# Side-chain changes in a nanobody against Patl_0046

The target is the MPN domain of the UPF0758 protein Patl_0046 from Pseudoalteromonas atlantica.

Target sequence: VFNSAQQTKHFLIAQLRDEPNEVFGMLLLDSQHQLIKFRKMFFGTIDSASVYPRVLVKQALEDNAAAVILTHNHPSGVAEPSQADEHITARIISAMSLLDIKVLDHLVVGDGVAVSFAERGLI

Starting nanobody, numbered sequentially along the chain: EVQLVESGGGLVQPGRSLTLSCAASGFTIGDKLLGWYRQAPGKQRELVAAIIDDVIVYADSVKGRFTISRDNAKNSIYLQMNSLRPEDTALYYCAILILYLSSDGDDDFDYYWGQGTQVTVSS

This is the structural model for those sequences.
């Protein structure tokens, strides 16, 4: 159950802390924002060329998600969102909105820290 | 030029059936995300059904009564509407989300809407 941004950050830090490479994933949530599943979707260098919104939309539909939280890690440990992160996030939001799937946040995970797009006003 | 043209709407009595068609031109529908939406007077537009590859979703209000399908040879999608109710009265739109599967990040996704076809369910 994710009742706060802090609970979500702690969960994702724990899930991604040991990943040696960039991983892009999402939390799939039901209409009450309860966790259905966490899925790691893409691996390796993460940018707009390696993350495909179509794949994310298809998976969200297959899991009957009403909302998602996006996440990826920076193996460097620095959790600052990049311009590429902002670009792909905007594309995913646009794709999901057609299906009435809300993108609640995007969290960038570094070394023991996570930065929220929503808290930064980037969403 | 991408165009979507809906047809098959009309006035029908409750309990009857209609088949809506959406003919697409300017692209091949094959692997695209395709959907039917509706908007009743004074209401927000809502998703009715969507299909991507082998994944199909329906709004709860139409599940078991409506069927989305596609015919790639005719470059068309359909909505079979059975057991129609007065609350199904709405302007029905087809929509397509073209997610360009490019590894270089130059291609954007687009979405397109048709003009709509009116469905009225009344005694």
């Amino acid at each position: 159950v994710f009742n706060s941004a802090q609970q979500t950050k702690h969960f994702l830090i724990a899930q991604l802390r040991d990943e040696p490479n960039e991983v892009f994933g999402m939390l799939l949530l039901d209409s009450q924002h309860q966790l259905i599943k966490f899925r790691k979707m893409f691996f390796g260098t993460i940018d707009s060329a390696s993350v495909y919104p179509r794949v994310l939309v298809k998976q969200a539909l297959e899991d009957n998600a009403a909302a998602v939280i996006l996440t990826h890690n920076h193996p460097s440990g620095v959790a600052e969102p990049s311009q590429a992160d902002e670009h792909i996030t905007a594309r995913i939001i646009s794709a999901m909105s057609l299906l009435d799937i809300k993108v609640l946040d995007h969290l960038v995970v570094g070394d023991g820290v996570a930065v929220s797009f929503a808290e930064r006003g980037l969403i | 030029e991408v165009q979507l043209v809906e047809s098959g709407g009309g006035l029908v009595q409750p309990g009857r059936s209609l088949t809506l068609s959406c003919a697409a031109s300017g692209f091949t529908i094959g692997d695209k995300l395709l959907g039917w939406y509706r908007q009743a007077p004074g209401k927000q537009r809502e998703l009715v059904a969507a299909i991507i590859d082998d994944v199909i979703v329906y709004a709860d209000s139409v599940k078991g009564r409506f069927t989305i399908s596609r015919d790639n040879a005719k470059n068309s999608i359909y909505l079979q509407m059975n057991s129609l109710r007065p609350e199904d009265t709405a302007l029905y739109y087809c929509a397509i989300l073209i997610l360009y599967l490019s590894s270089d990040g130059d291609d954007d996704f687009d979405y397109y809407w048709g003009q709509g076809t009116q469905v009225t369910v009344s005694s």

All structures and outcomes described here are computed predictions, not laboratory measurements.

1. Asp53Tyr replaces a CDR2 aspartate that forms salt bridges with target Arg54 and Lys58. The variant scores below the starting design, which remains the reference for comparison. No reliable binding pose emerges, but losing a negative charge beside these basic residues is a likely cause.

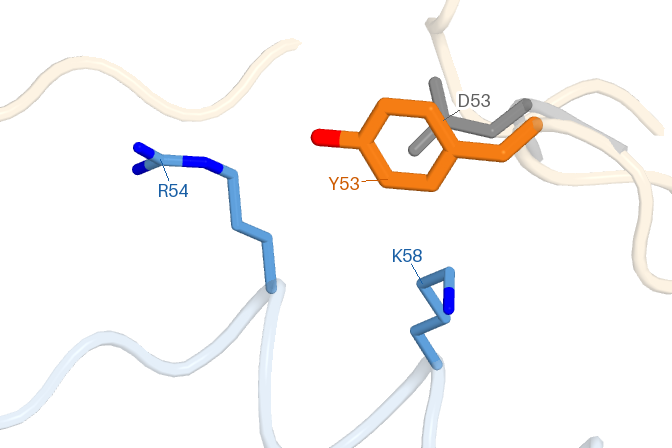
Asp53Tyr, with the old side chain in gray, the new one in orange, and target Arg54 and Lys58 in blue. Dashes in these pictures mark polar contacts in a single prediction; the text goes by what most predictions agree on, which may be fewer bonds.

2. Ser103Met and Asp108Asn alter CDR3, where the serine grazes target Ala49 and Tyr52 and the aspartate pairs with target Arg91. The modelled interaction is essentially unchanged, and the reference stays. Met103 finds no lasting partner and Asn108 only brushes Arg91. Binder Asp107 now lies against that arginine, which may compensate.

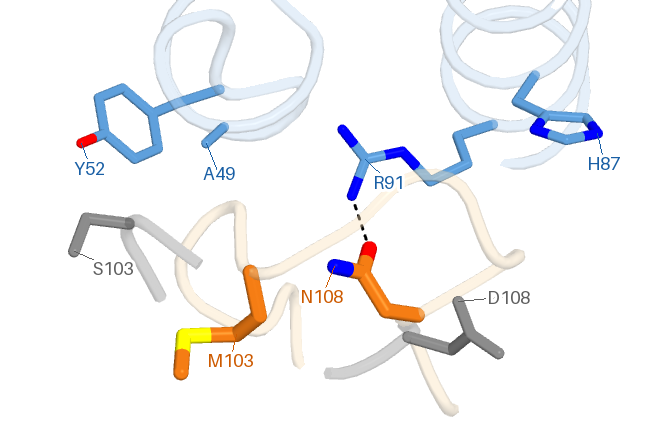
Asp108Asn and Ser103Met, with target Ala49, Tyr52, His87 and Arg91.

3. Ser103Met is next combined with Asp107Gln, at a CDR3 position in slight contact with target Arg91. This variant is predicted to bind more weakly and is set aside. Its pose is too uncertain to interpret. Since Met103 is tolerated in variant 2, suspicion falls on Gln107, although that mutation is not tested alone.

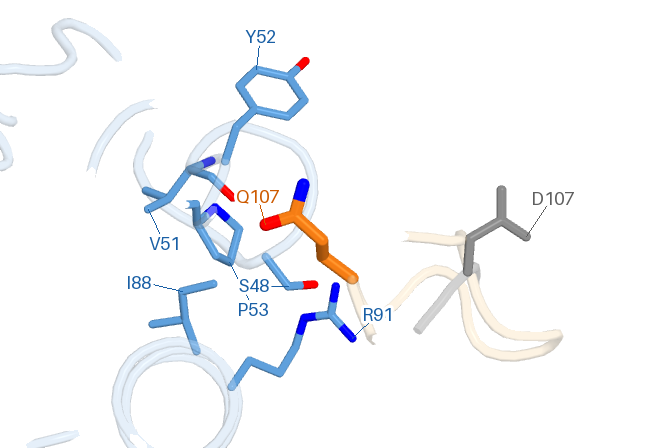
Asp107Gln laid onto the reference pose, near target Tyr52, Pro53 and Arg91.

4. Leu99Ala and Phe109Tyr change two hydrophobic CDR3 residues. The leucine rests on target Pro53 and Arg54, and the phenylalanine on target Arg91, Ser94 and Ala95. The pair scores below the reference and is dropped. The binder cannot be placed with confidence, so a gap left by alanine and a poorly accommodated tyrosine hydroxyl both remain possible explanations.

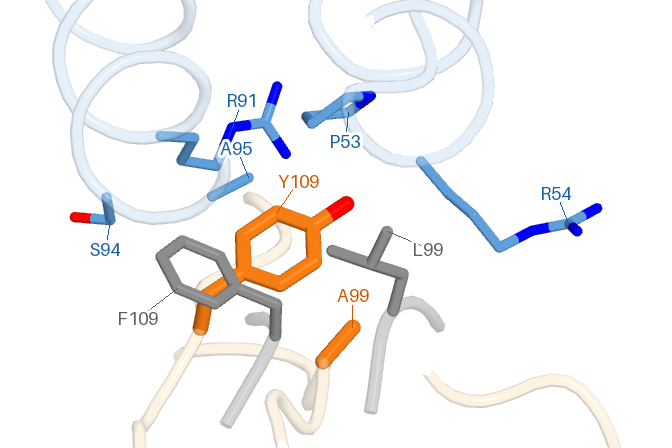
Phe109Tyr and Leu99Ala, with target Pro53, Arg54, Arg91, Ser94 and Ala95.

5. Ser102Asp and Tyr111Val replace a CDR3 serine that skims target Ala49 and Tyr52 and a tyrosine that leans on target Leu98. The modelled interaction gets stronger, and this variant becomes the reference. Val111 keeps the Leu98 contact with a smaller side chain, while Asp102 has no consistent partner. These contacts do not explain the gain.

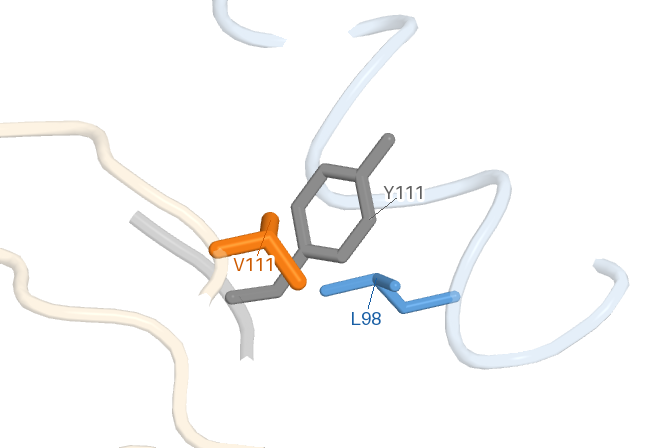
Tyr111Val beside target Leu98.

6. Leu99Phe and Asp106Gln are made together in CDR3. In the current reference, binder Leu99 touches target Arg54, and Asp106 makes no stable contact. The variant is predicted to bind more tightly, and both mutations are carried forward. Phe99 spans target Pro53 and Arg54, while Gln106 hydrogen-bonds to target Ser48 and His87. Binder Asp108 also settles against target Arg91, and binder Leu101 leaves target Tyr52. Either the broader ring or the new hydrogen bonds could account for the result.

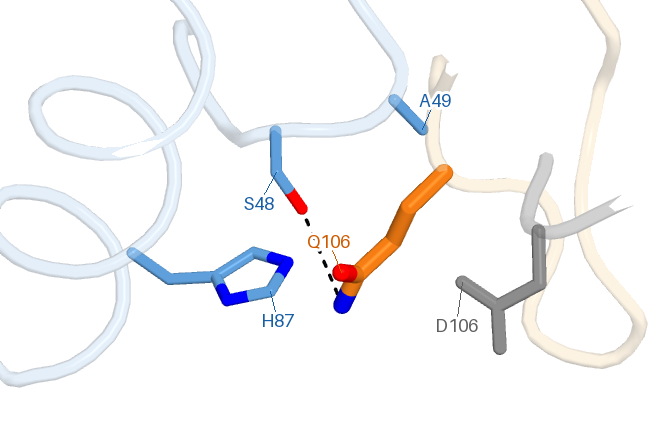
Asp106Gln with target Ser48, Ala49 and His87, the earlier binder laid onto the variant's pose.

7. Asp107Leu removes the charge from a side chain that now lies against target Tyr52 and Pro53. It scores above the reference and takes its place. Leu107 contacts target Ala49 and Tyr52, and its backbone hydrogen-bonds to that of target Ser48. Leucine probably suits this largely nonpolar patch better than a carboxylate held close to the main chain.

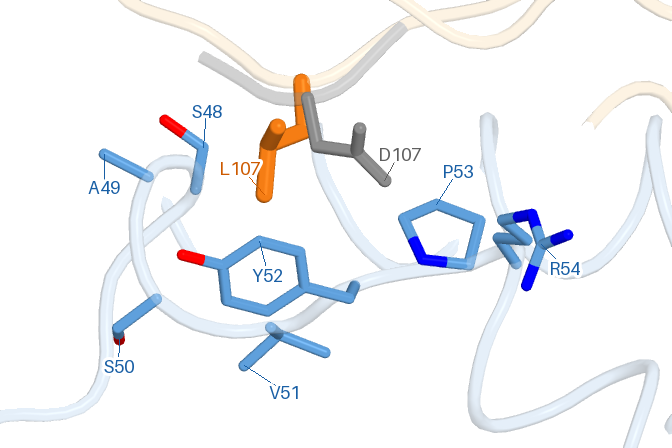
Asp107Leu beside the target segment from Ser48 to Arg54.

8. Leu107Glu puts a longer acid in place of the leucine that touches target Ser48, Ala49 and Tyr52. Tighter binding is predicted, making this the new reference. Glu107 lies along target Tyr52 and Pro53, hydrogen-bonds to the backbone of target Arg54, and uses its own backbone to bond with target Arg91. Elsewhere, binder Asp102 gains a salt bridge to Arg91, binder Gln106 bonds to Ser48, and the backbone of framework Leu47 bonds to target Asp100. Glutamate's extra methylene plausibly lets it both cover the patch and reach a backbone partner that aspartate misses.

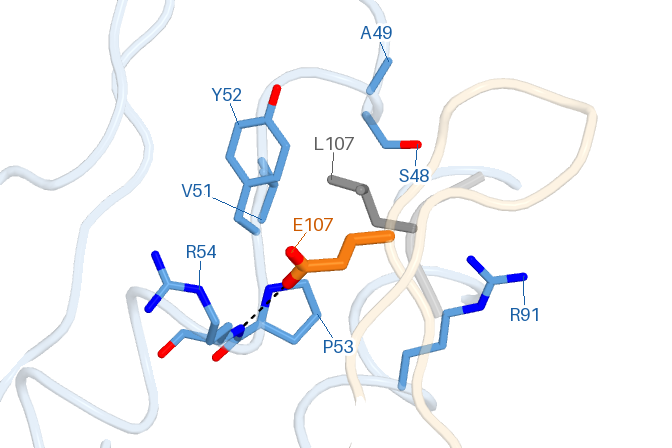
Leu107Glu with target Ser48, Tyr52, Pro53, Arg54 and Arg91.

9. Val55Ala trims a CDR2 residue seated on target Lys58, Leu61 and Glu62, while Glu107Val replaces the glutamate just described. The modelled interaction gets much weaker, and neither mutation is kept. Ala55 reaches only Leu61. Val107 still touches target Tyr52 and Pro53 but lacks the glutamate's hydrogen bonds, and the polar links from binder Leu47 and Asp102 disappear. Losses at both sites may contribute.

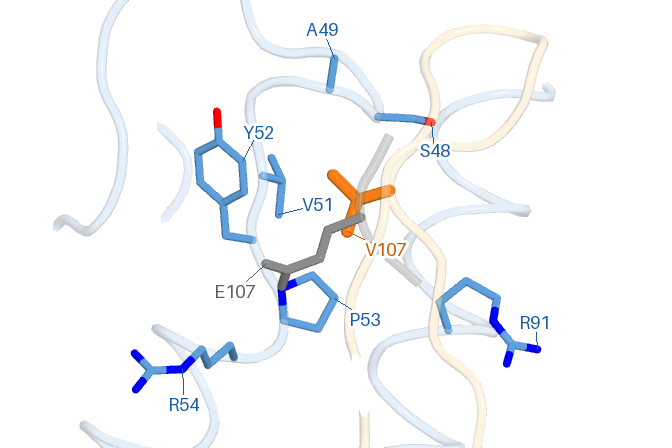
Glu107Val with target Tyr52, Pro53, Arg54 and Arg91.

10. Asp102Glu lengthens the acid paired with target Arg91, and Phe109Tyr adds a hydroxyl to the ring lying on target Ser94, Ala95 and Leu98. The variant scores below the reference, which is retained. Glu102 preserves the salt bridge, and Tyr109 keeps its neighbours while adding hydrogen bonds to Ser94, so the contacts offer no clear cause. Both variants containing Tyr109 fare worse, perhaps because its hydroxyl must shed water, but neither isolates it.

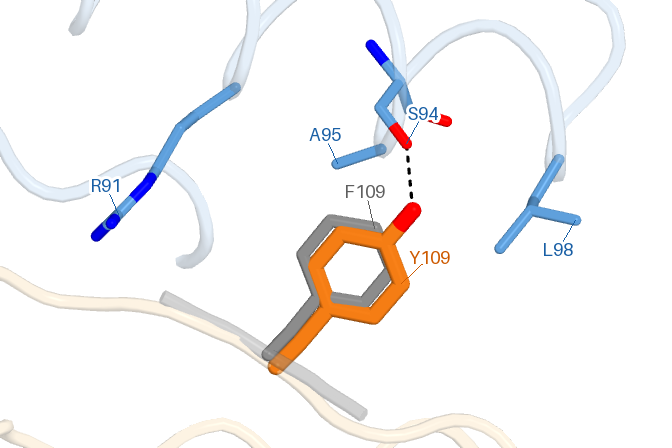
Phe109Tyr with target Arg91, Ser94, Ala95 and Leu98.

11. Asp53Trp and Val55Asp change CDR2, where the aspartate bridges target Arg54 and Lys58 and the valine meets target Lys58, Leu61 and Glu62. Predicted binding is far weaker, and the pair is discarded. Trp53 touches both basic residues but cannot balance their charge. Asp55 pairs with Lys58, yet loses Leu61 and sits near the negative Glu62. Charge repulsion and the loss of the Asp53 salt bridges probably both matter, although CDR3 contacts also shift.

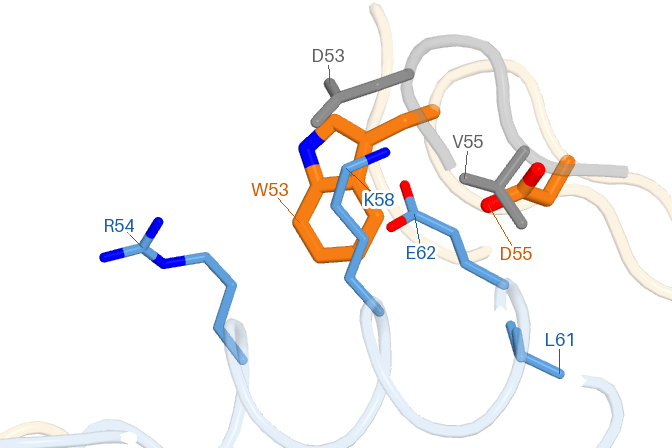
Val55Asp and Asp53Trp, with target Arg54, Lys58, Leu61 and Glu62.

12. Gln106Ala removes a side chain that hydrogen-bonds to target Ser48 and His87 and touches target Ala49. The variant scores about level with the reference, so glutamine stays. Ala106 simply rests against Ser48. The hydrogen bonds appear to add little, perhaps because water can satisfy the same groups.

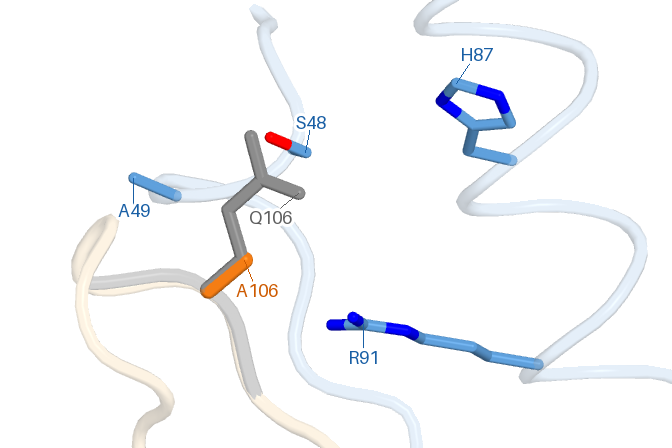
Gln106Ala with target Ser48, Ala49, His87 and Arg91.

13. Phe99Leu restores the binder's original leucine in place of the ring covering target Pro53 and Arg54. It scores far below the reference, and phenylalanine is retained. The leucine contacts only Arg54. Binder Glu107 also loses its bond to the Arg54 backbone, and binder Phe109 leaves target Leu98. Together with variant 12, this suggests that Phe99 supplies most of the gain in variant 6 and helps position the rest of CDR3.

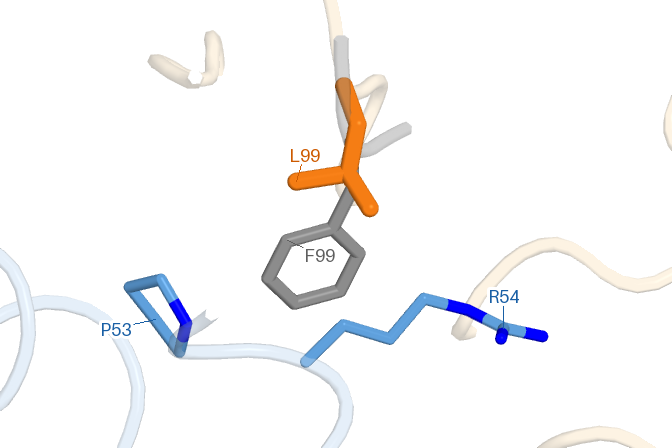
Phe99Leu beside target Pro53 and Arg54.

14. Ile52Val shortens a CDR2 side chain lying against target Arg54 and Lys58. Predicted binding hardly changes, and the reference stands. Val52 makes only glancing contact with target Lys58 and Leu61, so close packing here seems dispensable.

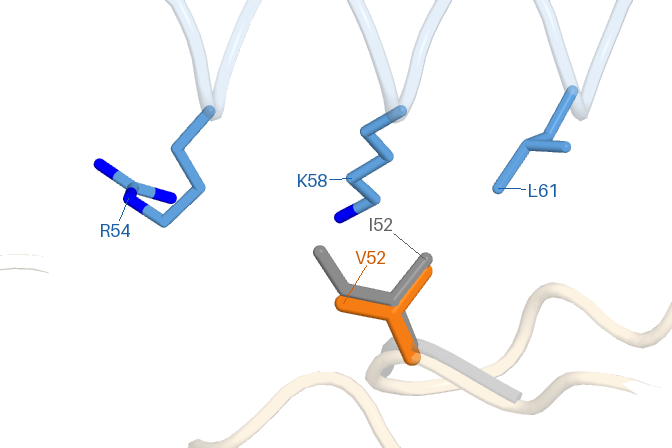
Ile52Val with target Arg54, Lys58 and Leu61.

15. Asp108Trp puts a large aromatic group where a CDR3 acid touches target Arg91 and forms a salt bridge with it. The modelled interaction is about as strong as before, and the mutation is not adopted. Trp108 lies against Arg91 and binder Gln106 gains a hydrogen bond to it, while binder Asp102 loses its salt bridge. This arginine apparently accepts other contacts in place of charge pairing.

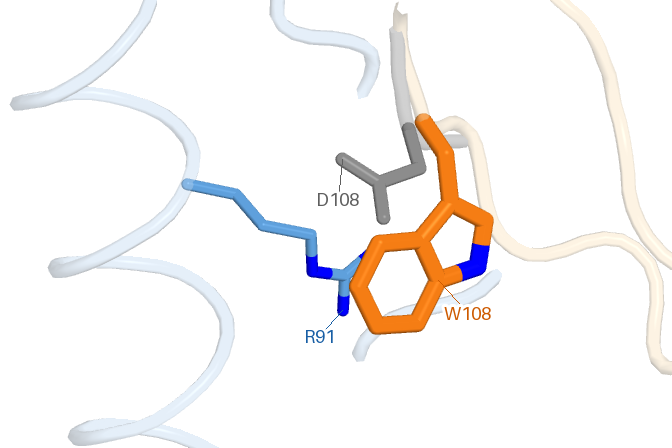
Asp108Trp beside target Arg91.

16. Phe99Gln exchanges the ring over target Pro53 and Arg54 for a flexible amide. The variant is predicted to bind more weakly and is not kept. Gln99 retains only Arg54, binder Glu107 slips off Pro53, and the polar links from binder Leu47 and Asp102 are lost. Binder Phe109 now reaches Pro53, apparently without making up the difference. Since leucine costs even more than glutamine, the ring's shape probably matters more than hydrophobicity alone.

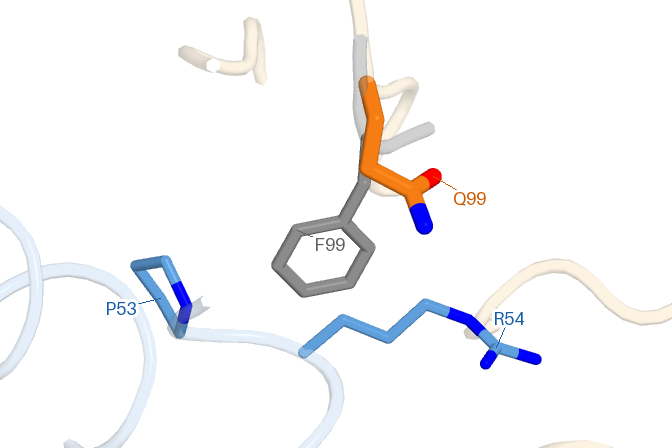
Phe99Gln beside target Pro53 and Arg54.

The best design overall is variant 8, which scores far above the start and has a confidently predicted interface. It carries Leu99Phe, Ser102Asp, Asp106Gln, Asp107Glu and Tyr111Val, all in CDR3.

Final sequence: EVQLVESGGGLVQPGRSLTLSCAASGFTIGDKLLGWYRQAPGKQRELVAAIIDDVIVYADSVKGRFTISRDNAKNSIYLQMNSLRPEDTALYYCAILIFYLDSDGQEDFDVYWGQGTQVTVSS

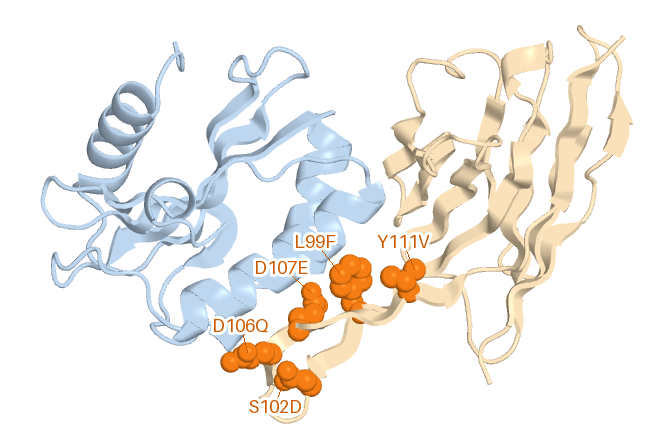
The final complex, with the target in pale blue, the binder in pale orange, and side chains that differ from the start as orange spheres.

The predictions favor a binder that covers target Tyr52, Pro53 and Arg54 with phenylalanine at position 99 and glutamate at 107. Single mutations support both choices: the ring offers a broad surface, and the long acid combines packing with a hydrogen bond to the target backbone. In CDR2, they favor Asp53 opposite target Arg54 and Lys58. Paired mutations suggest, less firmly, a nonpolar valine at 55 beside target Leu61 and a phenylalanine at 109 against the helix bearing target Ser94, Ala95 and Leu98.

Binder Leu33, Tyr37, Leu47 and Leu97, all untested, join Val111 around the hydrophobic target residues Leu98 and Leu99. Binder positions 52, 106 and 108 tolerate the changes tried in isolation, even when hydrogen bonds or salt bridges are lost. The predictions disfavor removing the ring at 99 or replacing the acid at 53 with an aromatic residue. On the evidence of combined mutations, they also argue against valine or glutamine at 107, tyrosine at 109, and either alanine or an acid at 55, next to target Glu62.